# A helical minibinder against a DUF1203 domain

The starting design is a 69-residue minibinder that lays three helices against a DUF1203 domain-containing protein from Pseudomonadota.

Target sequence: MSFLIRGLDAEPFAPLFELNDADLRAIGAQRVHADEADAYPCRVSLTRVAVGEELLLLNHAHQTTGTSPYRAAGPIFVSRSGKAGTYRGELPPMMRDRLLSLRAYDAAAFIVDAEVAEGEDVLEVIGRFFANTHVAHIDAHFARRGCFAARIERA

Starting binder: GKTEEEKADEAFKKLLIKKMVERGYSEEEAKNILRRFLKQIKETNPEFFKAFMELRRKKYEEYLEKISQ

Co-folded model of the target and the binder:
Amino acid sequence: MSFLIRGLDAEPFAPLFELNDADLRAIGAQRVHADEADAYPCRVSLTRVAVGEELLLLNHAHQTTGTSPYRAAGPIFVSRSGKAGTYRGELPPMMRDRLLSLRAYDAAAFIVDAEVAEGEDVLEVIGRFFANTHVAHIDAHFARRGCFAARIERA
Amino acid sequence: GKTEEEKADEAFKKLLIKKMVERGYSEEEAKNILRRFLKQIKETNPEFFKAFMELRRKKYEEYLEKISQ
Repeated sequence: MSFLIRGLDAEPFAPLFELNDADLRAIGAQRVHADEADAYPCRVSLTRVAVGEELLLLNHAHQTTGTSPYRAAGPIFVSRSGKAGTYRGELPPMMRDRLLSLRAYDAAAFIVDAEVAEGEDVLEVIGRFFANTHVAHIDAHFARRGCFAARIERA
Repeated sequence: GKTEEEKADEAFKKLLIKKMVERGYSEEEAKNILRRFLKQIKETNPEFFKAFMELRRKKYEEYLEKISQ
């Protein structure tokens, strides 16, 4: 069975890009212009953006299931020009060469398994987690900083 | 009439919609996007929602101050 990784919808972030820097700070966000290649992973496109691209750093609620104690939010980058990426049976570019924390959630959004992996080992872990029929989805986080990267679903 | 909170909401939405239209959104698209955005953050990220509502109120008060001078 293959898996699916989709980036976040871009549309909800559109109004935020129109705020000035002071207003962004007032809501706990920041505008950033990418000053280094491969340094800024956009959660919409699931790619690292080119130098000069405009991004927002903002707090995003990535686990929102009602009463779960595993509800969580954290910092993500999103680019103004990003288009939602879709990757089937392969990792998006921003996840290919990074150490990832993989968290398997059941339908009630409890973590039922977890692993740290990189490279080809990530694909093995995804397959092993989804062999357990109680796993509803997997969330990937960048292991070092802990930031949400993407949700992984069965295809 | 409208309450001060309703007036603040309308003024702030109008400003954001105008800027989004300048970026190429239709007015209808911009209105729908903003409505869905506010609903989503209210339901899923209440601290972010609270900060956004306070910003809305602050921007309206600044506008009222400006036109009174």

Binder helices 1 and 2 meet a helical stretch of the target that presents E11, P15, L16 and E18. Helix 3 covers the target's L16, L19, D23 and I27, while the binder's loop residue N45 hydrogen-bonds to the target's N59. Every structure here is predicted, and every binding outcome is computed from those structures rather than measured. Swaps always refer to the binder, and the starting design serves as the first lead.

## Across the three helices

The first design combines L16→H, T44→Y and A51→L. The binder's L16 grazes the target's P15, E18 and L19, while T44 rests on the target's T64 and A51 on its I27. Due to these swaps, the predicted interaction is severely undermined. The model finds no reliable placement for the binder. A polar histidine may sit poorly beside nonpolar target residues, but the three effects cannot be separated.

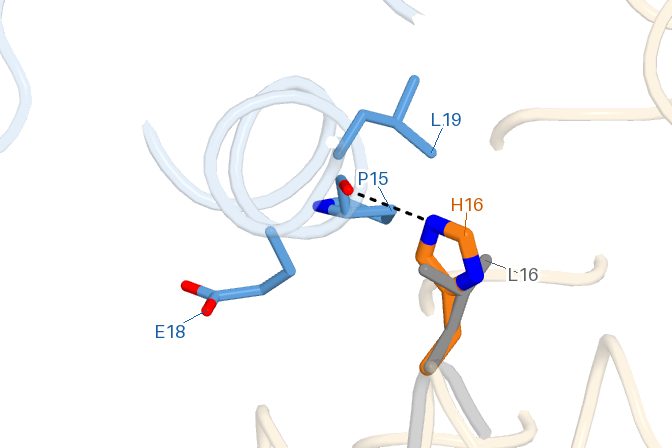
L16→H near the target's P15, E18 and L19, with the old side chain gray, the new one orange and target residues blue. Throughout, dashed lines are the polar contacts of just the one model drawn; the description keeps to bonds found in a majority of the models.

Next come R23→W, I33→L and F37→I. R23 forms a salt bridge with the target's E18 but lies near its like-charged R80. I33 touches the target's E11 and P15, and F37 its L16. Against the target, this set makes for a far worse predicted binder, with no trustworthy pose. Losing the ion pair and reshaping two hydrophobic contacts could each contribute.

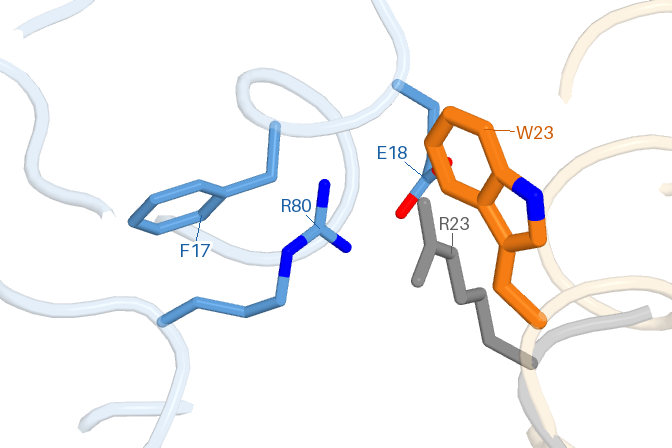
R23→W, laid onto the earlier design's pose, beside the target's F17, E18 and R80.

Another design places tyrosine at three sites: L34→Y, T44→Y and F52→Y. The old residues contact the target's P15, its T64, and its L16 and I27, respectively. Swap these in and the binder is predicted to end up weaker. Y44 still meets the target's T64, but Y34 has no lasting contact and Y52 only skims the target's I27. Thinner hydrophobic packing is a plausible cause.

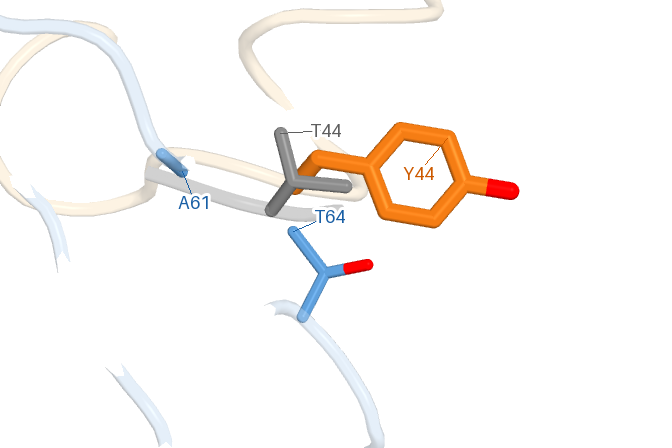
T44→Y beside the target's A61 and T64.

I33→T, L55→G and K59→A all shorten or soften side chains at the interface. I33 lies on the target's E11 and P15, L55 spans its L19, D23 and I27, and K59 pairs with its D23. Due to the three swaps, the modelled interaction is badly weakened, and the pose becomes uncertain. Glycine is a natural suspect, since it removes a broad contact and tends to destabilize helices.

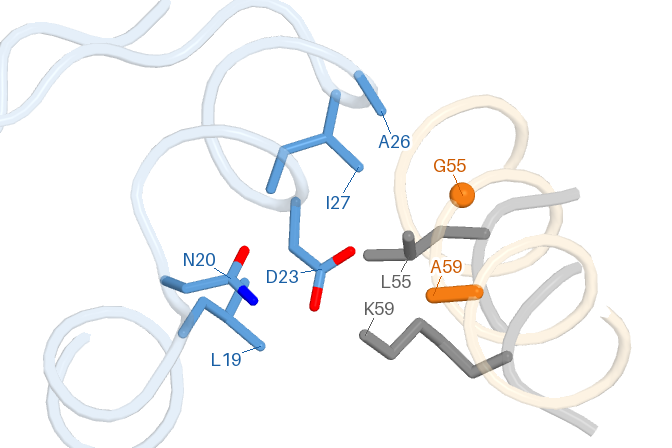
L55→G and K59→A facing the target's L19, N20, D23, A26 and I27.

R23→S, T44→D and A51→L alter the residues facing the target's E18, T64 and I27, respectively. Against the target, they make for a better predicted binder, which becomes the current lead. S23 hydrogen-bonds to the target's E18, while D44 and L51 keep their predecessors' partners. Serine may relieve repulsion from the target's R80, and leucine may cover its I27 more fully, though no single swap can claim the gain.

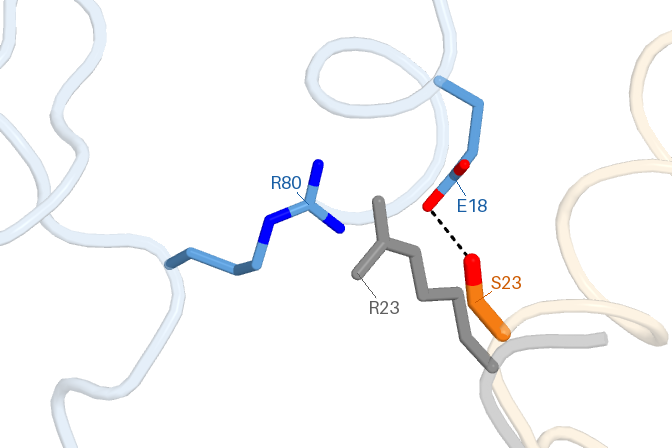
R23→S beside the target's E18 and R80.

## The proline patch and the neighboring leucines

In the current lead, F37 nestles against the target's P12, P15 and L16. Swap in F37→W alone and the binder ends up much weaker in the prediction. Tryptophan hydrogen-bonds to the backbone of the target's P12 and still touches P12 and L16, but leaves P15. The larger ring probably fits this patch poorly, and a new hydrogen bond does not compensate.

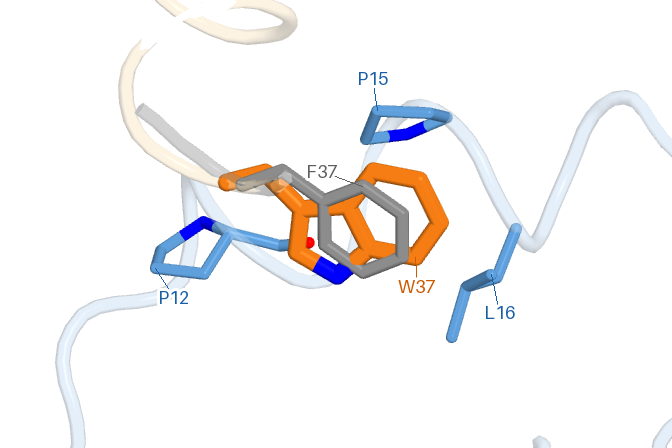
F37→W against the target's P12, P15 and L16.

L55→E changes the leucine that spans the target's L19, D23 and I27. Due to this one swap, the computed interaction is sharply undermined, leaving no dependable pose. Glutamate would bring a negative charge against two hydrophobic side chains and an aspartate, likely incurring both repulsion and the cost of shedding water.

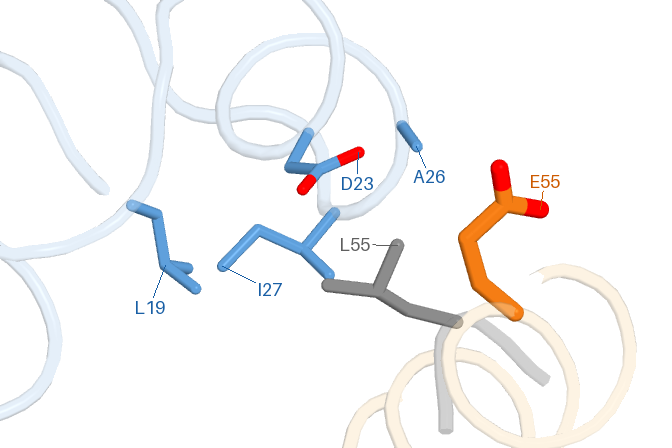
L55→E, laid onto the earlier design's pose, facing the target's L19, D23, A26 and I27.

I33→A trims the side chain resting on the target's E11 and P15. Against the target, it makes for a better predicted binder, and this design becomes the current lead, retaining S23, D44 and L51. Alanine keeps both partners. The binder's M20 now reaches the target's A14, and R36 gains a salt bridge to the target's D9 and packing against its E11, although F37 slips off the target's P15. A smaller residue apparently lets its neighbors settle more favorably.

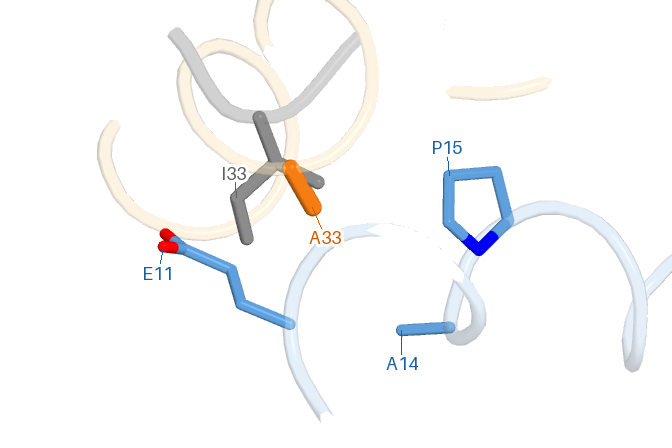
I33→A beside the target's E11, A14 and P15.

M20→Y, N32→H and L51→I follow. M20 lies against the target's A14 and P15, N32 brushes its E11, and L51 covers its I27. Swap them in and the binder is expected to be weaker. Y20 adds a hydrogen bond to the backbone of the target's E11, I51 keeps its partner, and H32 makes no stable contact. Nearby, S23 loses its bond to the target's E18, A33 leaves the target's P15, and the binder's E22 approaches the like-charged E18. The bulky tyrosine may be displacing its neighbors.

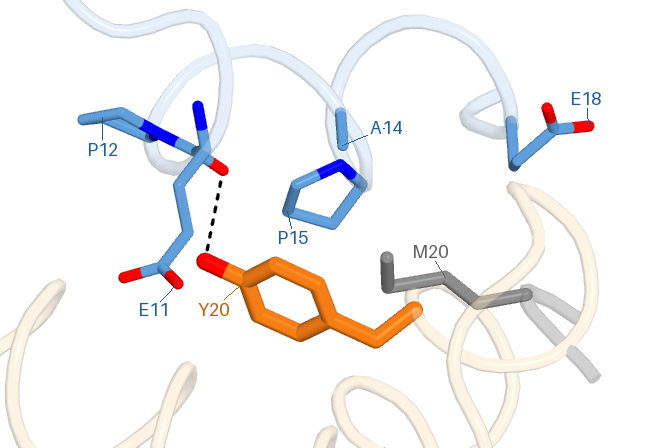
M20→Y among the target's E11, P12, A14, P15 and E18.

## The polar rim and helix 3

R36→Q, D44→E and L55→Y come together. R36 forms salt bridges with the target's D9 and E11, D44 touches its T64, and L55 spans its L19, D23 and I27. Due to these swaps, the predicted interaction is greatly undermined. Q36 retains contact only with the target's P12, while E44 stays on its T64. Y55 hydrogen-bonds to the target's D23 but abandons its L19, and the binder's F48 leaves the target's L16. Lost charge pairing and disturbed packing probably both matter.

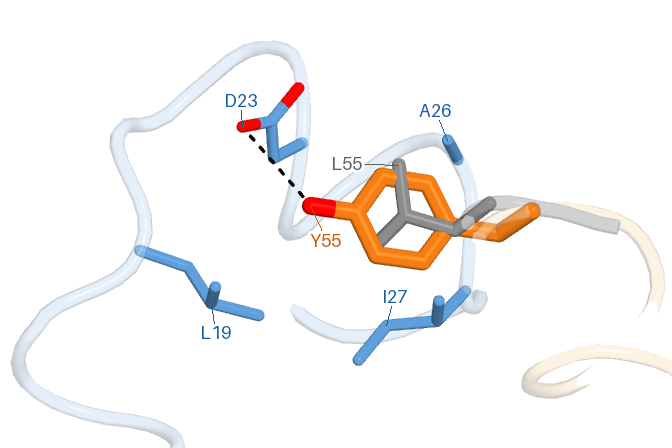
L55→Y facing the target's L19, D23, A26 and I27.

The next design carries L34→M, Q40→M and Y63→W. L34 sits on the target's P15, Q40 grazes its P12 and H60, and Y63 has no consistent partner. Against the target, these make for an essentially unchanged predicted binder, so the current lead stays. M34 keeps the target's P15, M40 settles on its P12 and F13, and W63 remains uninvolved. Methionine seems an acceptable stand-in for leucine at 34.

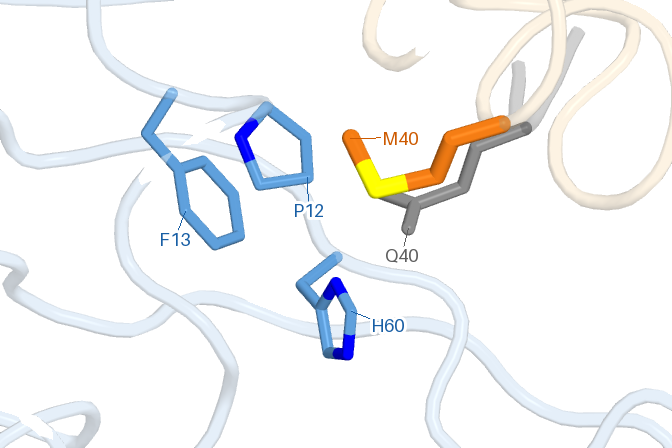
Q40→M, one of this design's swaps, near the target's P12, F13 and H60.

Q40→M is then tested alone, again replacing a light touch on the target's P12 and H60. Swap it in and the binder is predicted to bind about as well as the current lead, which is kept. M40 again reaches the target's P12 and F13, while the binder's F48 loses the target's L16. The gain and loss may cancel, or both may be minor.

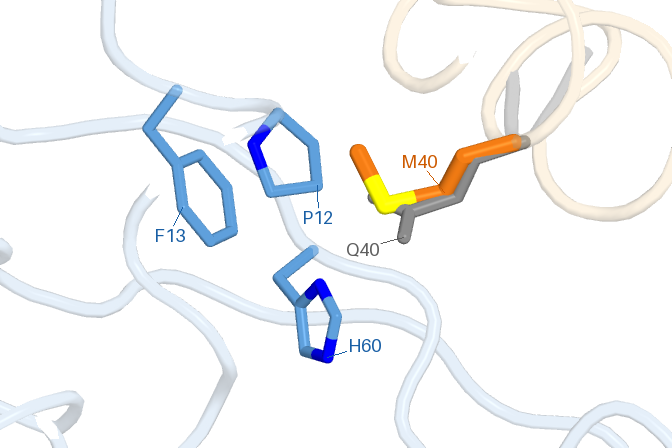
Q40→M on its own, near the target's P12, F13 and H60.

N32→E, D44→K and F48→K each change a charge. N32 lies at the fringe of the target's E11, D44 meets its T64, and F48 covers its L16 and I27. Due to this combination, the modelled interaction is heavily undermined, and no convincing pose emerges. Lysine on a hydrophobic patch is the likeliest problem, though E32 near the target's E11 and the charge reversal at 44 may contribute.

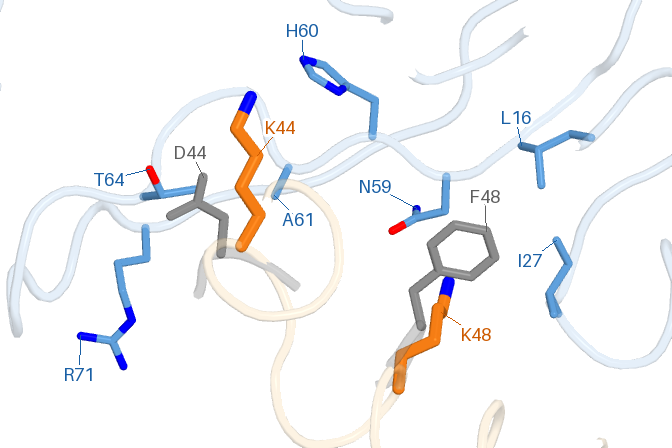
F48→K and D44→K with the target's L16, I27, N59, H60, A61, T64 and R71.

L34→M returns with F52→Y and K59→I. L34 touches the target's P15, F52 its I27, and K59 forms a salt bridge with its D23. Against the target, the trio makes for a binder predicted to roughly match the current lead, which remains in place. M34 holds its contact, but Y52 and I59 only skim their partners, and L55 leaves the target's L19. New contacts, including the binder's F12 on that L19, may compensate. The salt bridge looks dispensable in this setting.

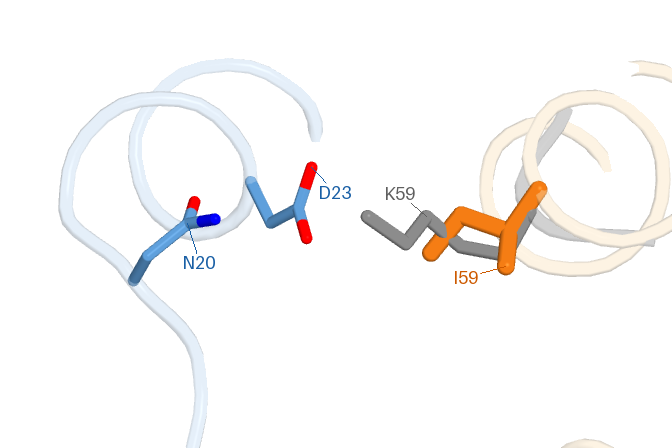
K59→I near the target's N20 and D23.

## Helices 1 and 2

K19→Q removes the charge from a side chain lying against the target's E18. Swap it in and predicted binding stays about level with the current lead, so the swap is not retained. Glutamine keeps the contact, although the binder's F48 loses the target's L16. Position 19 seems to supply a surface to lean on more than a needed charge.

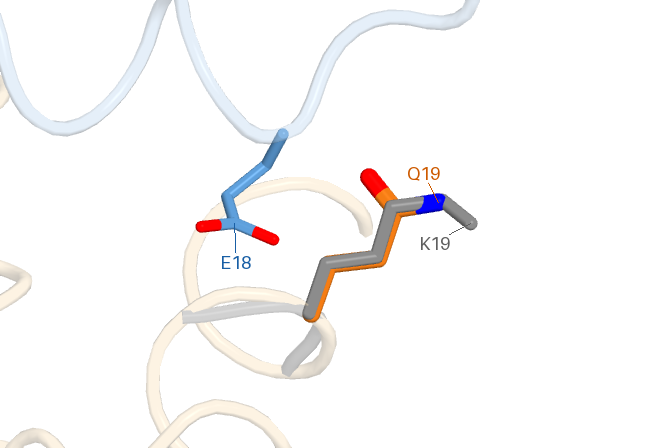
K19→Q beside the target's E18.

L16→D replaces a binder leucine that only brushes the target's P15 and L19. Due to this swap, the predicted interaction is strongly undermined. Aspartate finds no stable partner, and other contacts loosen: K19 from the target's E18, R36 from its packing on E11, and L55 from its L19. The leucine's slight direct contact does not explain so large a loss. It may support the binder's own fold, or aspartate may be unwelcome near this acidic and nonpolar surface.

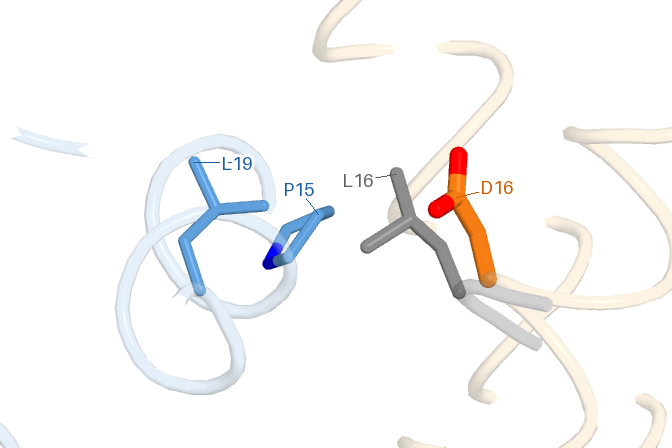
L16→D near the target's P15 and L19.

E29→K, L34→M and F37→S all fall on helix 2. E29 grazes the target's E11, L34 rests on its P15, and F37 on its P12 and L16. Against the target, they make for a worse predicted binder. K29 stays peripheral and M34 keeps its partner. S37 hydrogen-bonds to the backbone of the target's P12 and touches P12 and P15, but cannot reach its L16. Because M34 is tolerated in other designs, the missing phenyl ring is the likelier cause.

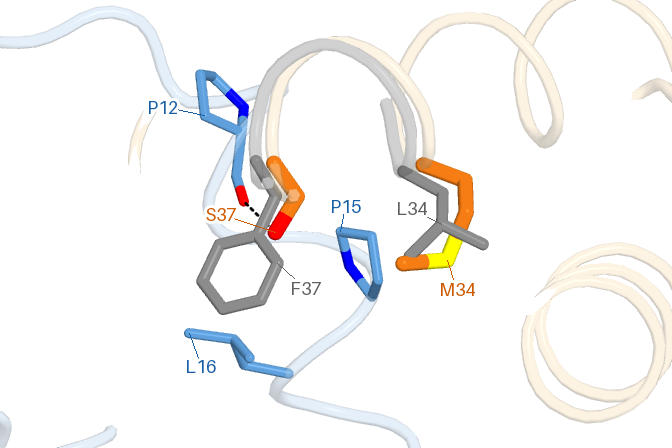
F37→S and L34→M against the target's P12, P15 and L16.

## The interface as a whole

The best design overall carries R23→S, I33→A, T44→D and A51→L. It is predicted to bind far better than the starting design, with a confidently modelled interface.

Final binder: GKTEEEKADEAFKKLLIKKMVESGYSEEEAKNALRRFLKQIKEDNPEFFKLFMELRRKKYEEYLEKISQ

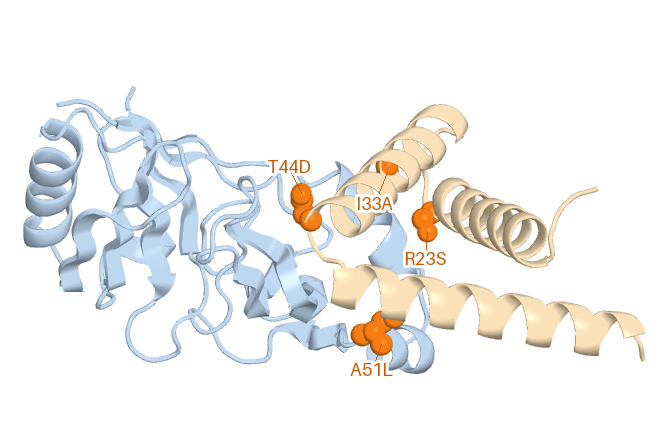
The final complex, with the target pale blue, the binder pale orange and side chains that differ from the start shown as orange spheres.

The predictions favor closely fitted hydrophobic side chains over the target's P12, P15, L16, L19 and I27. On the binder, that means phenylalanine at 37, leucine at 55 and leucine at 16, each of which is costly to replace in a single swap. Combined swaps also point to keeping F48 and M20. Position 33 does better with alanine than isoleucine, and position 34 accepts leucine or methionine.

Around this center, the favored design pairs R36 with the target's D9 and E11, S23 with its E18, and N45 with its N59, a contact never varied. S23, D44 and L51 are supported only as a group. Positions 19, 40 and 59 appear more forgiving.

The predictions argue against acids at binder positions 16 and 55, tryptophan at 37 and, less directly, lysine at 48. They also warn against trading a good hydrophobic fit for a hydrogen bond: W37, S37, Y20 and Y55 each form a new one, and each belongs to a design predicted to bind less well.